The target is a Rieske domain-containing protein from the Terrabacteria group.

Target sequence: MDHAARGAGGRTWGRGGRTRGRSGGEVNPRKGVWTDVGALADFDEGRGKLVHAGAVSAFVFRRGEAVSAVSAICSHLPCELWWDGEQSLLACPCHPVWFTPEGKPKSKYPMPSLNEVKARTTADERVEVLGT

Starting nanobody, numbered sequentially: QVQLVESGGGLVQAGASLRLSCAASGSSLNSGLYIMGWYRQAPGKQRELVAAIFSVGGYTNYADSVKGRFTISRDRAKNMVYLQMNSLKPEDTAVYYCNFALFGSGDIPHSWGQGTQVTVSS

A model of the two together, with the target as the first chain:
């Protein structure tokens, strides 16, 4: 069944994707694991917060009761980004590039955008991020 | 730790040019990639970005209101950052702050100078 887990605020299959059926072959692509990354109250508006959901590193941004997220890994080479609060941008420590909270690069040369990471708030005022 | 000292502010007429300088000192300047910049604050307004530059590669970010008129640059040998301000307008009147940001852990910490006043009369 298709769930609303693809957008912010949706939910997905809650259990880990490694549970096998009884059939022989293995075609078991994981769709991701919703991971609790903290209380909504711990996410301040106007800044990004670095979280980890399994192997996924993401910056989460809060607006009211809604959240969004982008990959925290620079799109050029795997360097973890930092939040530059005075510019409201993500900054790469390895390459001279900034990214917007939406993941759009600000660089001298064309670069890929950061991947979106699915994020949501729950009824219990928790923030969840779709990890691996 | 870094210390920042701004200079070059003053009173000028609209249309004039002015060059701000920021002398930086301290052990953090020997690090790899960091960001320096200029921010300004007019009376009754929030502090805003004017220009920022990476220590390596020279990539810059400018506020839209100053693009084409202001240029940030740096002299690595002298640990100086400059702001060349051309075609000054009364709207550019503000205290201008030098800023330094070093990657280290978590959020990027910013250090600030004491500021230098720029006043543009019409």
């Amino acid at each position: 069944m298709d769930h609303a887990a693809r957008g912010a605020g949706g939910r997905t299959w809650g259990r880990g994707g490694r549970t096998r059926g009884r059939s022989g072959g293995e075609v078991n692509p994981r769709k991701g694991v919703w991971t609790d990354v903290g209380a909504l109250a711990d996410f301040d508006e106007g800044r990004g917060k670095l979280v980890h959901a399994g192997a996924v590193s993401a910056f989460v941004f809060r607006r009211g009761e809604a959240v969004s997220a982008v990959s925290a890994i620079c799109s050029h080479l795997p360097c973890e980004l930092w939040w530059d609060g005075e510019q409201s941008l993500l900054a790469c420590p390895c390459h001279p590039v900034w990214f917007t909270p939406e993941g759009k690069p600000k660089s001298k040369y064309p670069m890929p955008s950061l991947n979106e990471v699915k994020a949501r708030t729950t009824a219990d005022e928790r923030v969840e991020v779709l990890g691996t | 730790q870094v210390q920042l000292v701004e200079s070059g502010g003053g009173l000028v007429q609209a249309g004039a040019s002015l060059r701000l300088s920021c002398a930086a000192s301290g052990s953090s300047l020997n690090s790899g990639l960091y960001i320096m910049g200029w921010y300004r604050q007019a009376p009754g307004k929030q502090r805003e970005l004017v220009a920022a530059i990476f220590s390596v590669g020279g990539y810059t970010n400018y506020a839209d209101s100053v693009k084409g008129r202001f240029t940030i640059s740096r002299d690595r040998a002298k640990n100086m950052v400059y702001l060349q301000m051309n075609s000054l307008k009364p709207e550019d009147t503000a205290v201008y702050y030098c800023n330094f940001a070093l990657f280290g852990s978590g959020d990027i910490p910013h250090s600030w100078g004491q500021g230098t006043q720029v006043t543009v009369s019409s």

All structures and binding effects here were computed, and only experiments could confirm them.

## Candidate 1: CDR1, CDR2 and CDR3

The binder mutations I35→Y, G57→E and G104→D weakened predicted binding. I35 had rested against target W98, G104 had grazed target W82, and G57 had no lasting contact. The variant could not be placed reliably, so the cause was uncertain. Tyrosine may have crowded W98, or aspartate may have put a charge too near the W82 ring. The starting design remained the running best.

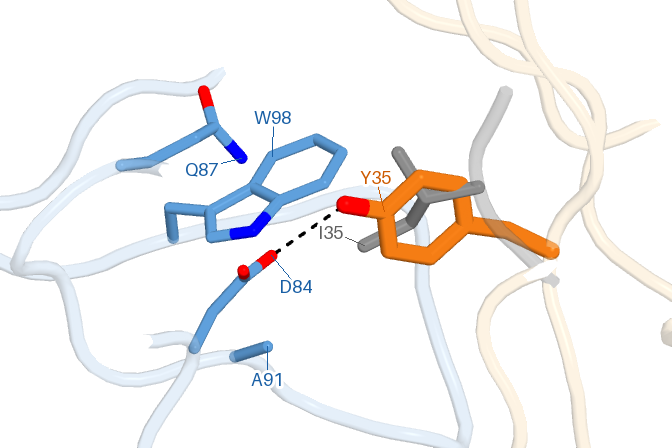
I35→Y is shown with target D84, Q87, A91 and W98, with the old side chain gray, the new one orange and target residues blue. In every panel, a dashed line is a polar contact in that particular model; a bond that most other predictions lack is treated as absent in the text.

## Candidate 2: positions 33 and 103

With L33→R and F103→Y, predicted binding was much weaker. Binder L33 had touched target P93 and C94, while F103 lay against target W82, A91, C92 and P93. No trustworthy pose emerged. Adding a charge and a hydroxyl beside this largely nonpolar patch may have been costly, since polar groups shed water reluctantly. Neither was kept.

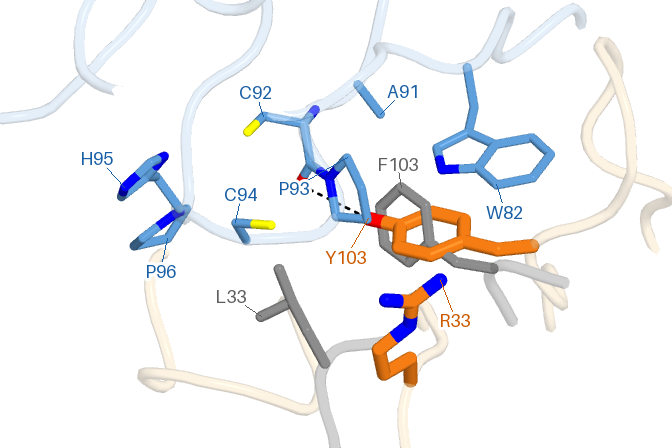
F103→Y and L33→R are shown with target W82 and A91 through P96.

## Candidate 3: positions 33, 35 and 105

L33→I, I35→V and S105→A made predicted binding far weaker and were discarded. The original residues had met target P93 and C94, W98, and, faintly, W82, respectively. The new pose was uncertain, but conservative mutations still alter shape: isoleucine branches nearer the backbone than leucine, and valine reaches less far than isoleucine. Either might have loosened the fit.

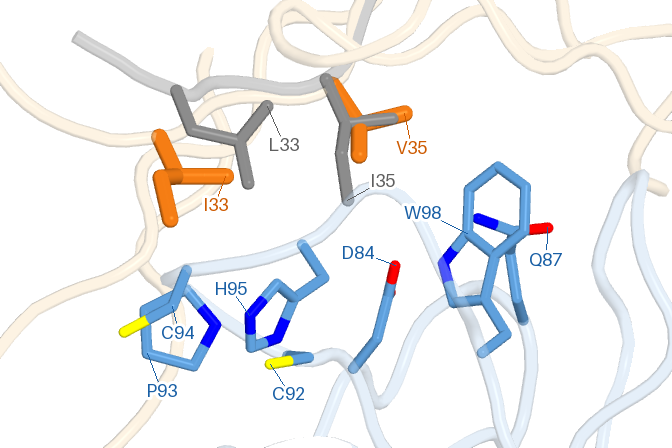
L33→I and I35→V are overlaid on the earlier pose, near target P93, C94 and W98.

## Candidate 4: positions 106 and 107

Predicted binding weakened sharply with G106→Q and D107→F. Binder G106 had brushed target W82, and D107 had formed a salt bridge with target R47. Phenylalanine cannot make that charge pair, and replacing glycine restricts a loop's backbone. Without a dependable pose, both explanations stayed tentative. The starting design stood.

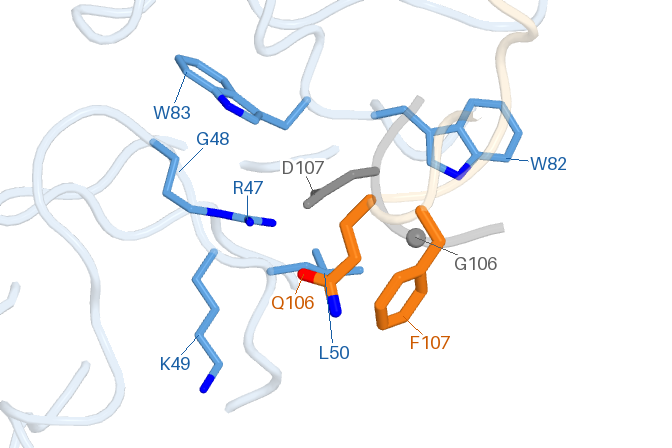
D107→F and G106→Q are overlaid on the earlier pose, near target R47, W82 and W83.

## Candidate 5: positions 59 and 107

Y59→A together with D107→E strengthened predicted binding. Binder Y59 had spread across target W98, K106, S107 and K108, hydrogen-bonding to the S107 backbone. Alanine gave this up and touched target P96 instead.

The longer E107 preserved the salt bridge with target R47 and also reached W83. Binder G106 gained a backbone-to-backbone hydrogen bond with W83, while L33 lost target C94. A better-seated CDR3 may have outweighed the tyrosine's contacts, though the mutations' separate effects were unknown. This candidate became the running best.

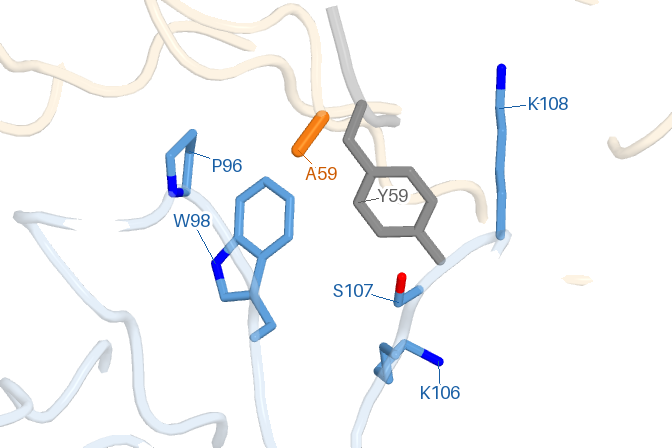
Y59→A is shown with target P96, W98, K106, S107 and K108.

## Candidate 6: positions 60, 106 and 108

T60→V, G106→I and I108→M left predicted binding about the same, but in a different pose. Binder G106 and I108 had both hydrogen-bonded to target W83, backbone to backbone. Now I106 had no lasting contact, and M108 had left target W82, W83 and D84 to graze P93 and C94. Position 60, formerly just touching target W98, took over backbone pairing with W83, which may have compensated. The running best was unchanged.

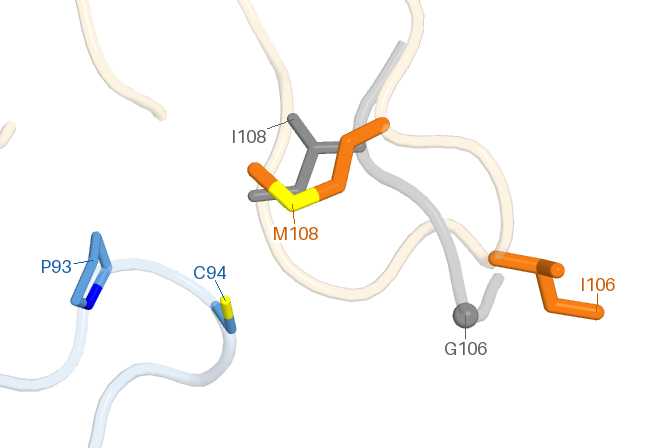
I108→M and G106→I are shown near target P93 and C94, with the old binder overlaid on the new pose.

## Candidate 7: positions 56 and 108

The pair V56→I and I108→V gave weaker predicted binding. Binder V108 retained the contacts with target W82, W83 and D84, including the backbone hydrogen bond, while position 56 lost its faint touch on P96. Binder F54 gained target P93 and H95, but Y39 lost target E86 and N61 lost its hydrogen bond to target Q87. Those more distant losses may have explained the decline. Both mutations were dropped.

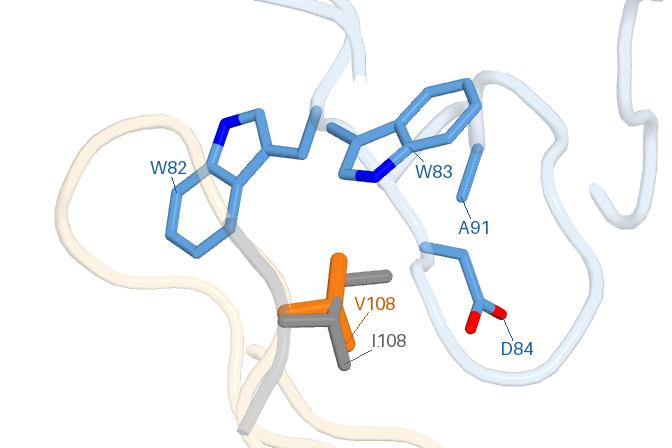
I108→V is shown with target W82, W83, D84 and A91.

## Candidate 8: positions 103 and 108

After F103→W and I108→F, predicted binding was far weaker, and neither was retained. Both binder positions had leaned on target W82, F103 alongside A91 through P93 and I108 alongside W83 and D84. Enlarging them together may have overfilled the space, although no reliable pose was available to show it.

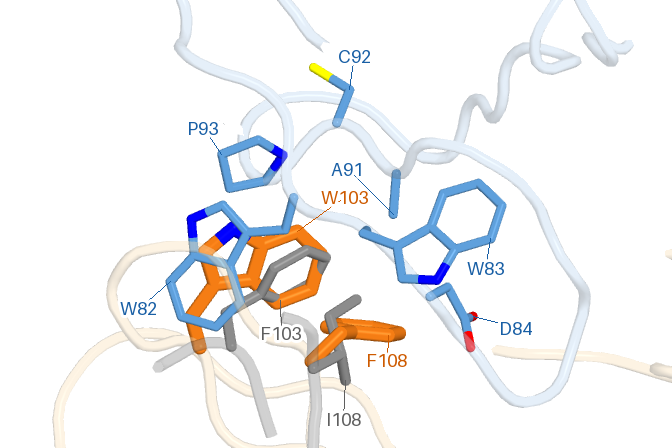
F103→W and I108→F are shown with target W82 through D84 and A91 through P93.

## Candidate 9: positions 35 and 56

I35→L with V56→P greatly weakened predicted binding. Binder I35 had contacted target W98, and V56 had skimmed P96. Leucine moves the side chain's branch point, while proline constrains the backbone and removes its hydrogen-bond donor. Either could have disturbed the fit, but the variant's placement was too uncertain to tell. Candidate 5 remained the running best.

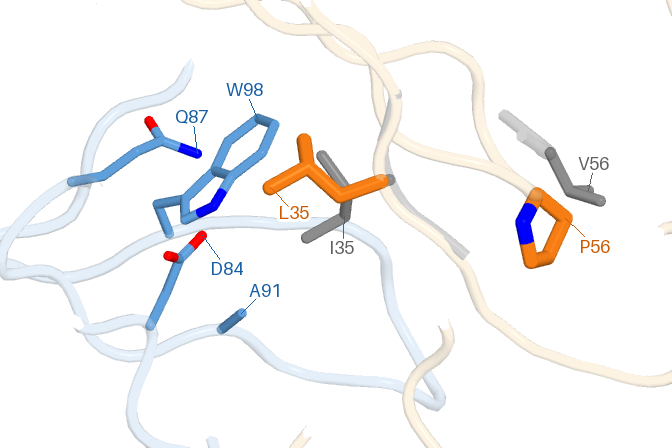
I35→L and V56→P are overlaid on the earlier pose, with target D84, Q87, A91 and W98.

## Candidate 10: positions 52, 107 and 108

Combining A52→I, E107→R and I108→L produced much weaker predicted binding and no credible pose. Arginine replaced the binder glutamate paired with target R47, plausibly turning attraction into repulsion. However, position 52 also grew beside target Q87 and W98, and position 108 changed shape against W82 through D84. None was carried forward.

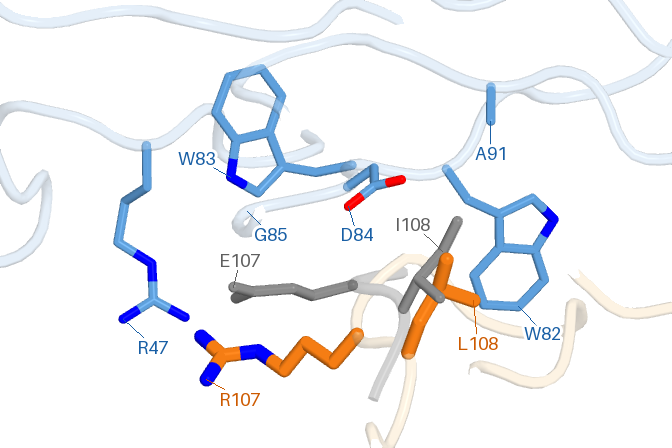
I108→L and E107→R are overlaid on the earlier pose, near target R47 and W82 through D84.

## Candidate 11: positions 59 and 108

Predicted binding became far weaker with A59→L and I108→V, and the pair was set aside. Binder A59 had sat against target P96, and I108 along W82 through D84. The new pose was unreliable. Valine had preserved its local contacts in candidate 7, so crowding by leucine was one possibility, though the larger tyrosine had fitted there in the starting design.

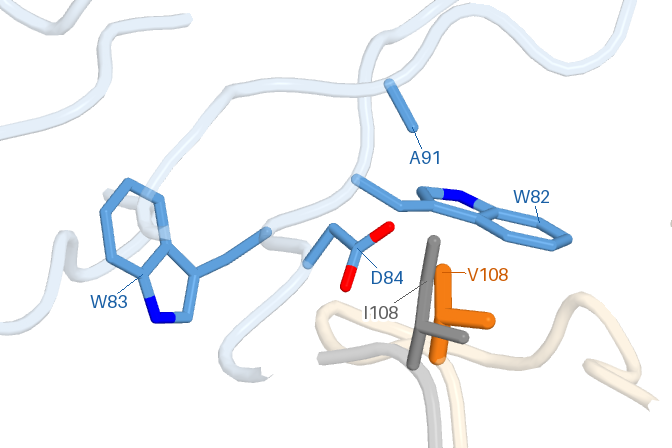
I108→V is shown beside target W82, W83, D84 and A91.

## Candidate 12: positions 54, 104 and 108

F54→S, G104→A and I108→V yielded stronger predicted binding, with a shifted pose. Binder F54 had covered target P96, V97 and W98. Serine kept P96 and hydrogen-bonded to the P93 backbone, where proline offers a carbonyl acceptor. A104 still only grazed target W82, and V108 kept W82 and D84 but let go of W83.

Binder I35 gained target P93 and P96, and L49 moved from target Q87 to W98, while Y39 lost E86 and A59 lost P96. Removing the phenyl ring may have let the binder settle against the target's prolines. I108→V had also appeared in candidates 7 and 11, so its company evidently mattered. This became the running best.

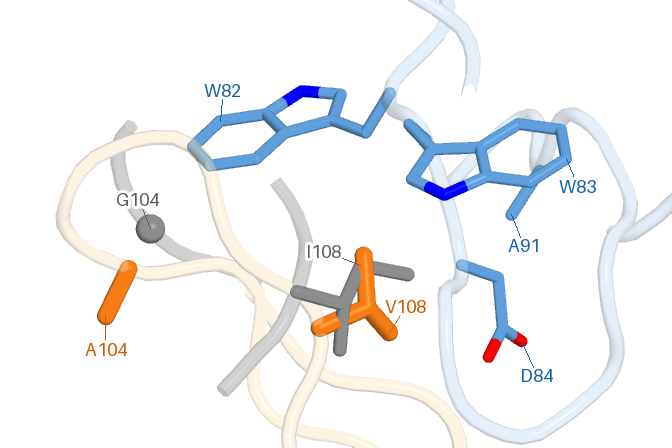
I108→V and G104→A are shown with target W82, W83, D84 and A91.

## Candidate 13: positions 53, 103 and 104

I53→N, F103→Y and A104→I left predicted binding much weaker. Binder Y103 kept the phenylalanine's contacts, and I104 still merely brushed target W82. Position 53 lost a faint contact with target P96, and I35 lost target W98. These modest changes did not readily explain so large a drop, though a poorly accommodated tyrosine hydroxyl would also fit candidate 2. All were dropped.

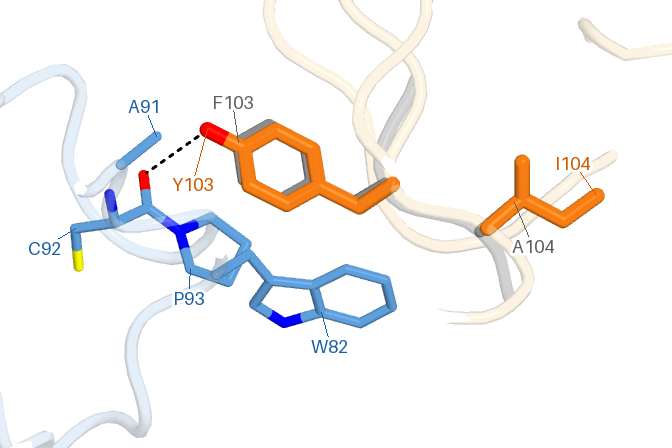
F103→Y and A104→I are shown with target W82, A91, C92 and P93.

## Candidate 14: positions 36 and 109

With M36→L and P109→K, predicted binding grew stronger. Neither binder position had a lasting target contact before or after, so the effect was presumably indirect, perhaps through loop shape. Binder L33 gained target W82 and V56 gained C94, while V108 lost W82 and E107 lost its salt bridge with target R47. That bridge was therefore dispensable in this setting. Both mutations joined the running best.

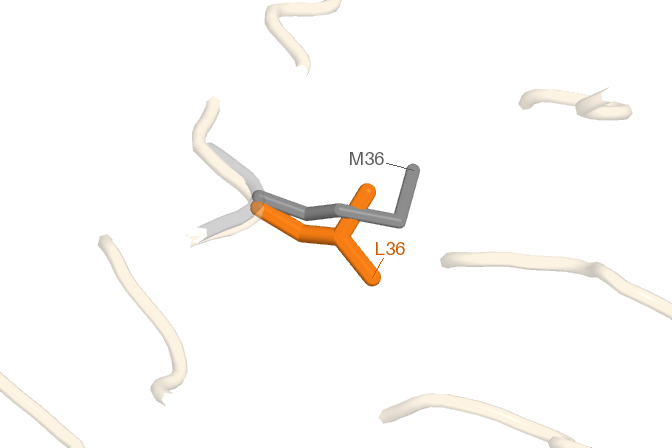
M36→L is shown, with no target residue close enough to be drawn.

## Candidate 15: positions 54 and 107

S54→Q and E107→L weakened predicted binding and were not kept. Binder Q54 preserved the hydrogen bond to target P93 but touched C94 instead of P96. Position 107, which had only skimmed target W82 and W83, now grazed W82 alone.

Binder Y39 gained a hydrogen bond to target Q87, A52 gained P96 and F103 gained C92. However, L33 lost W82, I35 lost P93 and V56 lost C94. The longer glutamine may have nudged these nonpolar neighbors away.

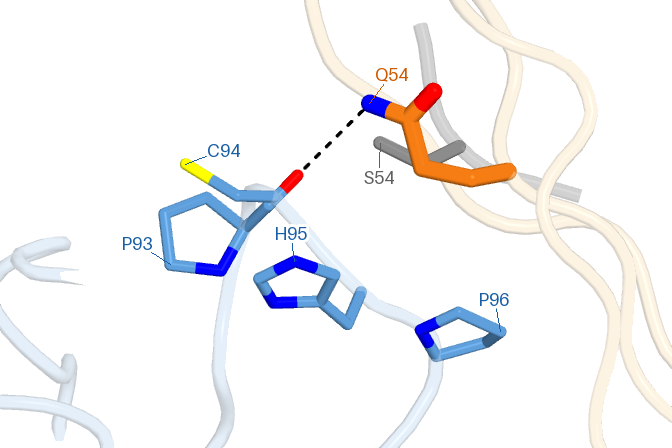
S54→Q is shown with target P93, C94, H95 and P96.

## The design and its target

Candidate 14 was the overall best, carrying M36→L, F54→S, Y59→A, G104→A, D107→E, I108→V and P109→K. Its predicted binding was far stronger than the starting design's, with moderate confidence in the modelled interface.

Final sequence: QVQLVESGGGLVQAGASLRLSCAASGSSLNSGLYILGWYRQAPGKQRELVAAISSVGGATNYADSVKGRFTISRDRAKNMVYLQMNSLKPEDTAVYYCNFALFASGEVKHSWGQGTQVTVSS

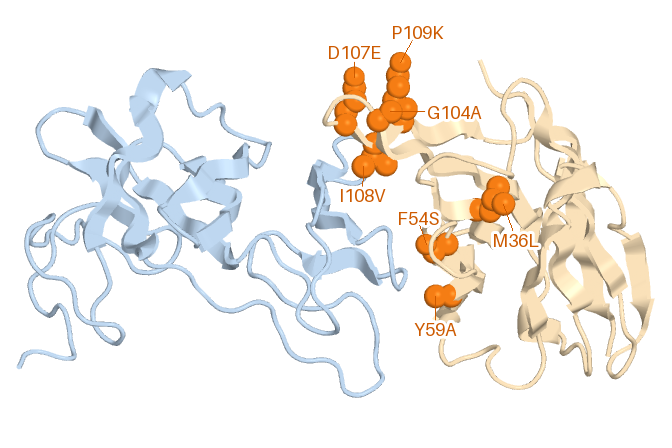
The final complex is shown with the target pale blue, the binder pale orange and side chains that differ from the start as orange spheres.

The predictions favored nonpolar side chains over target W82, A91, the P93 through P96 loop and W98. Binder L33 and F103 shared W82 and P93, I35 spanned P93, P96 and W98, and L49 and A52 also met W98. Compact residues suited the loop: S54 hydrogen-bonded to the P93 backbone, V56 touched C94 and A59 touched H95.

Polar groups completed the interface. Binder N61 hydrogen-bonded to the target P96 backbone, H110 to target D84 and W112 to target E86. Binder V108 lay against D84, and D64 against target K108.

The predictions disfavored candidates that replaced L33, I35 or F103, even conservatively, enlarged S54 or A59, or removed the acid at 107, despite its salt bridge proving dispensable. Because mutations always came in groups, these were warnings about combinations, and no single substitution's effect was established.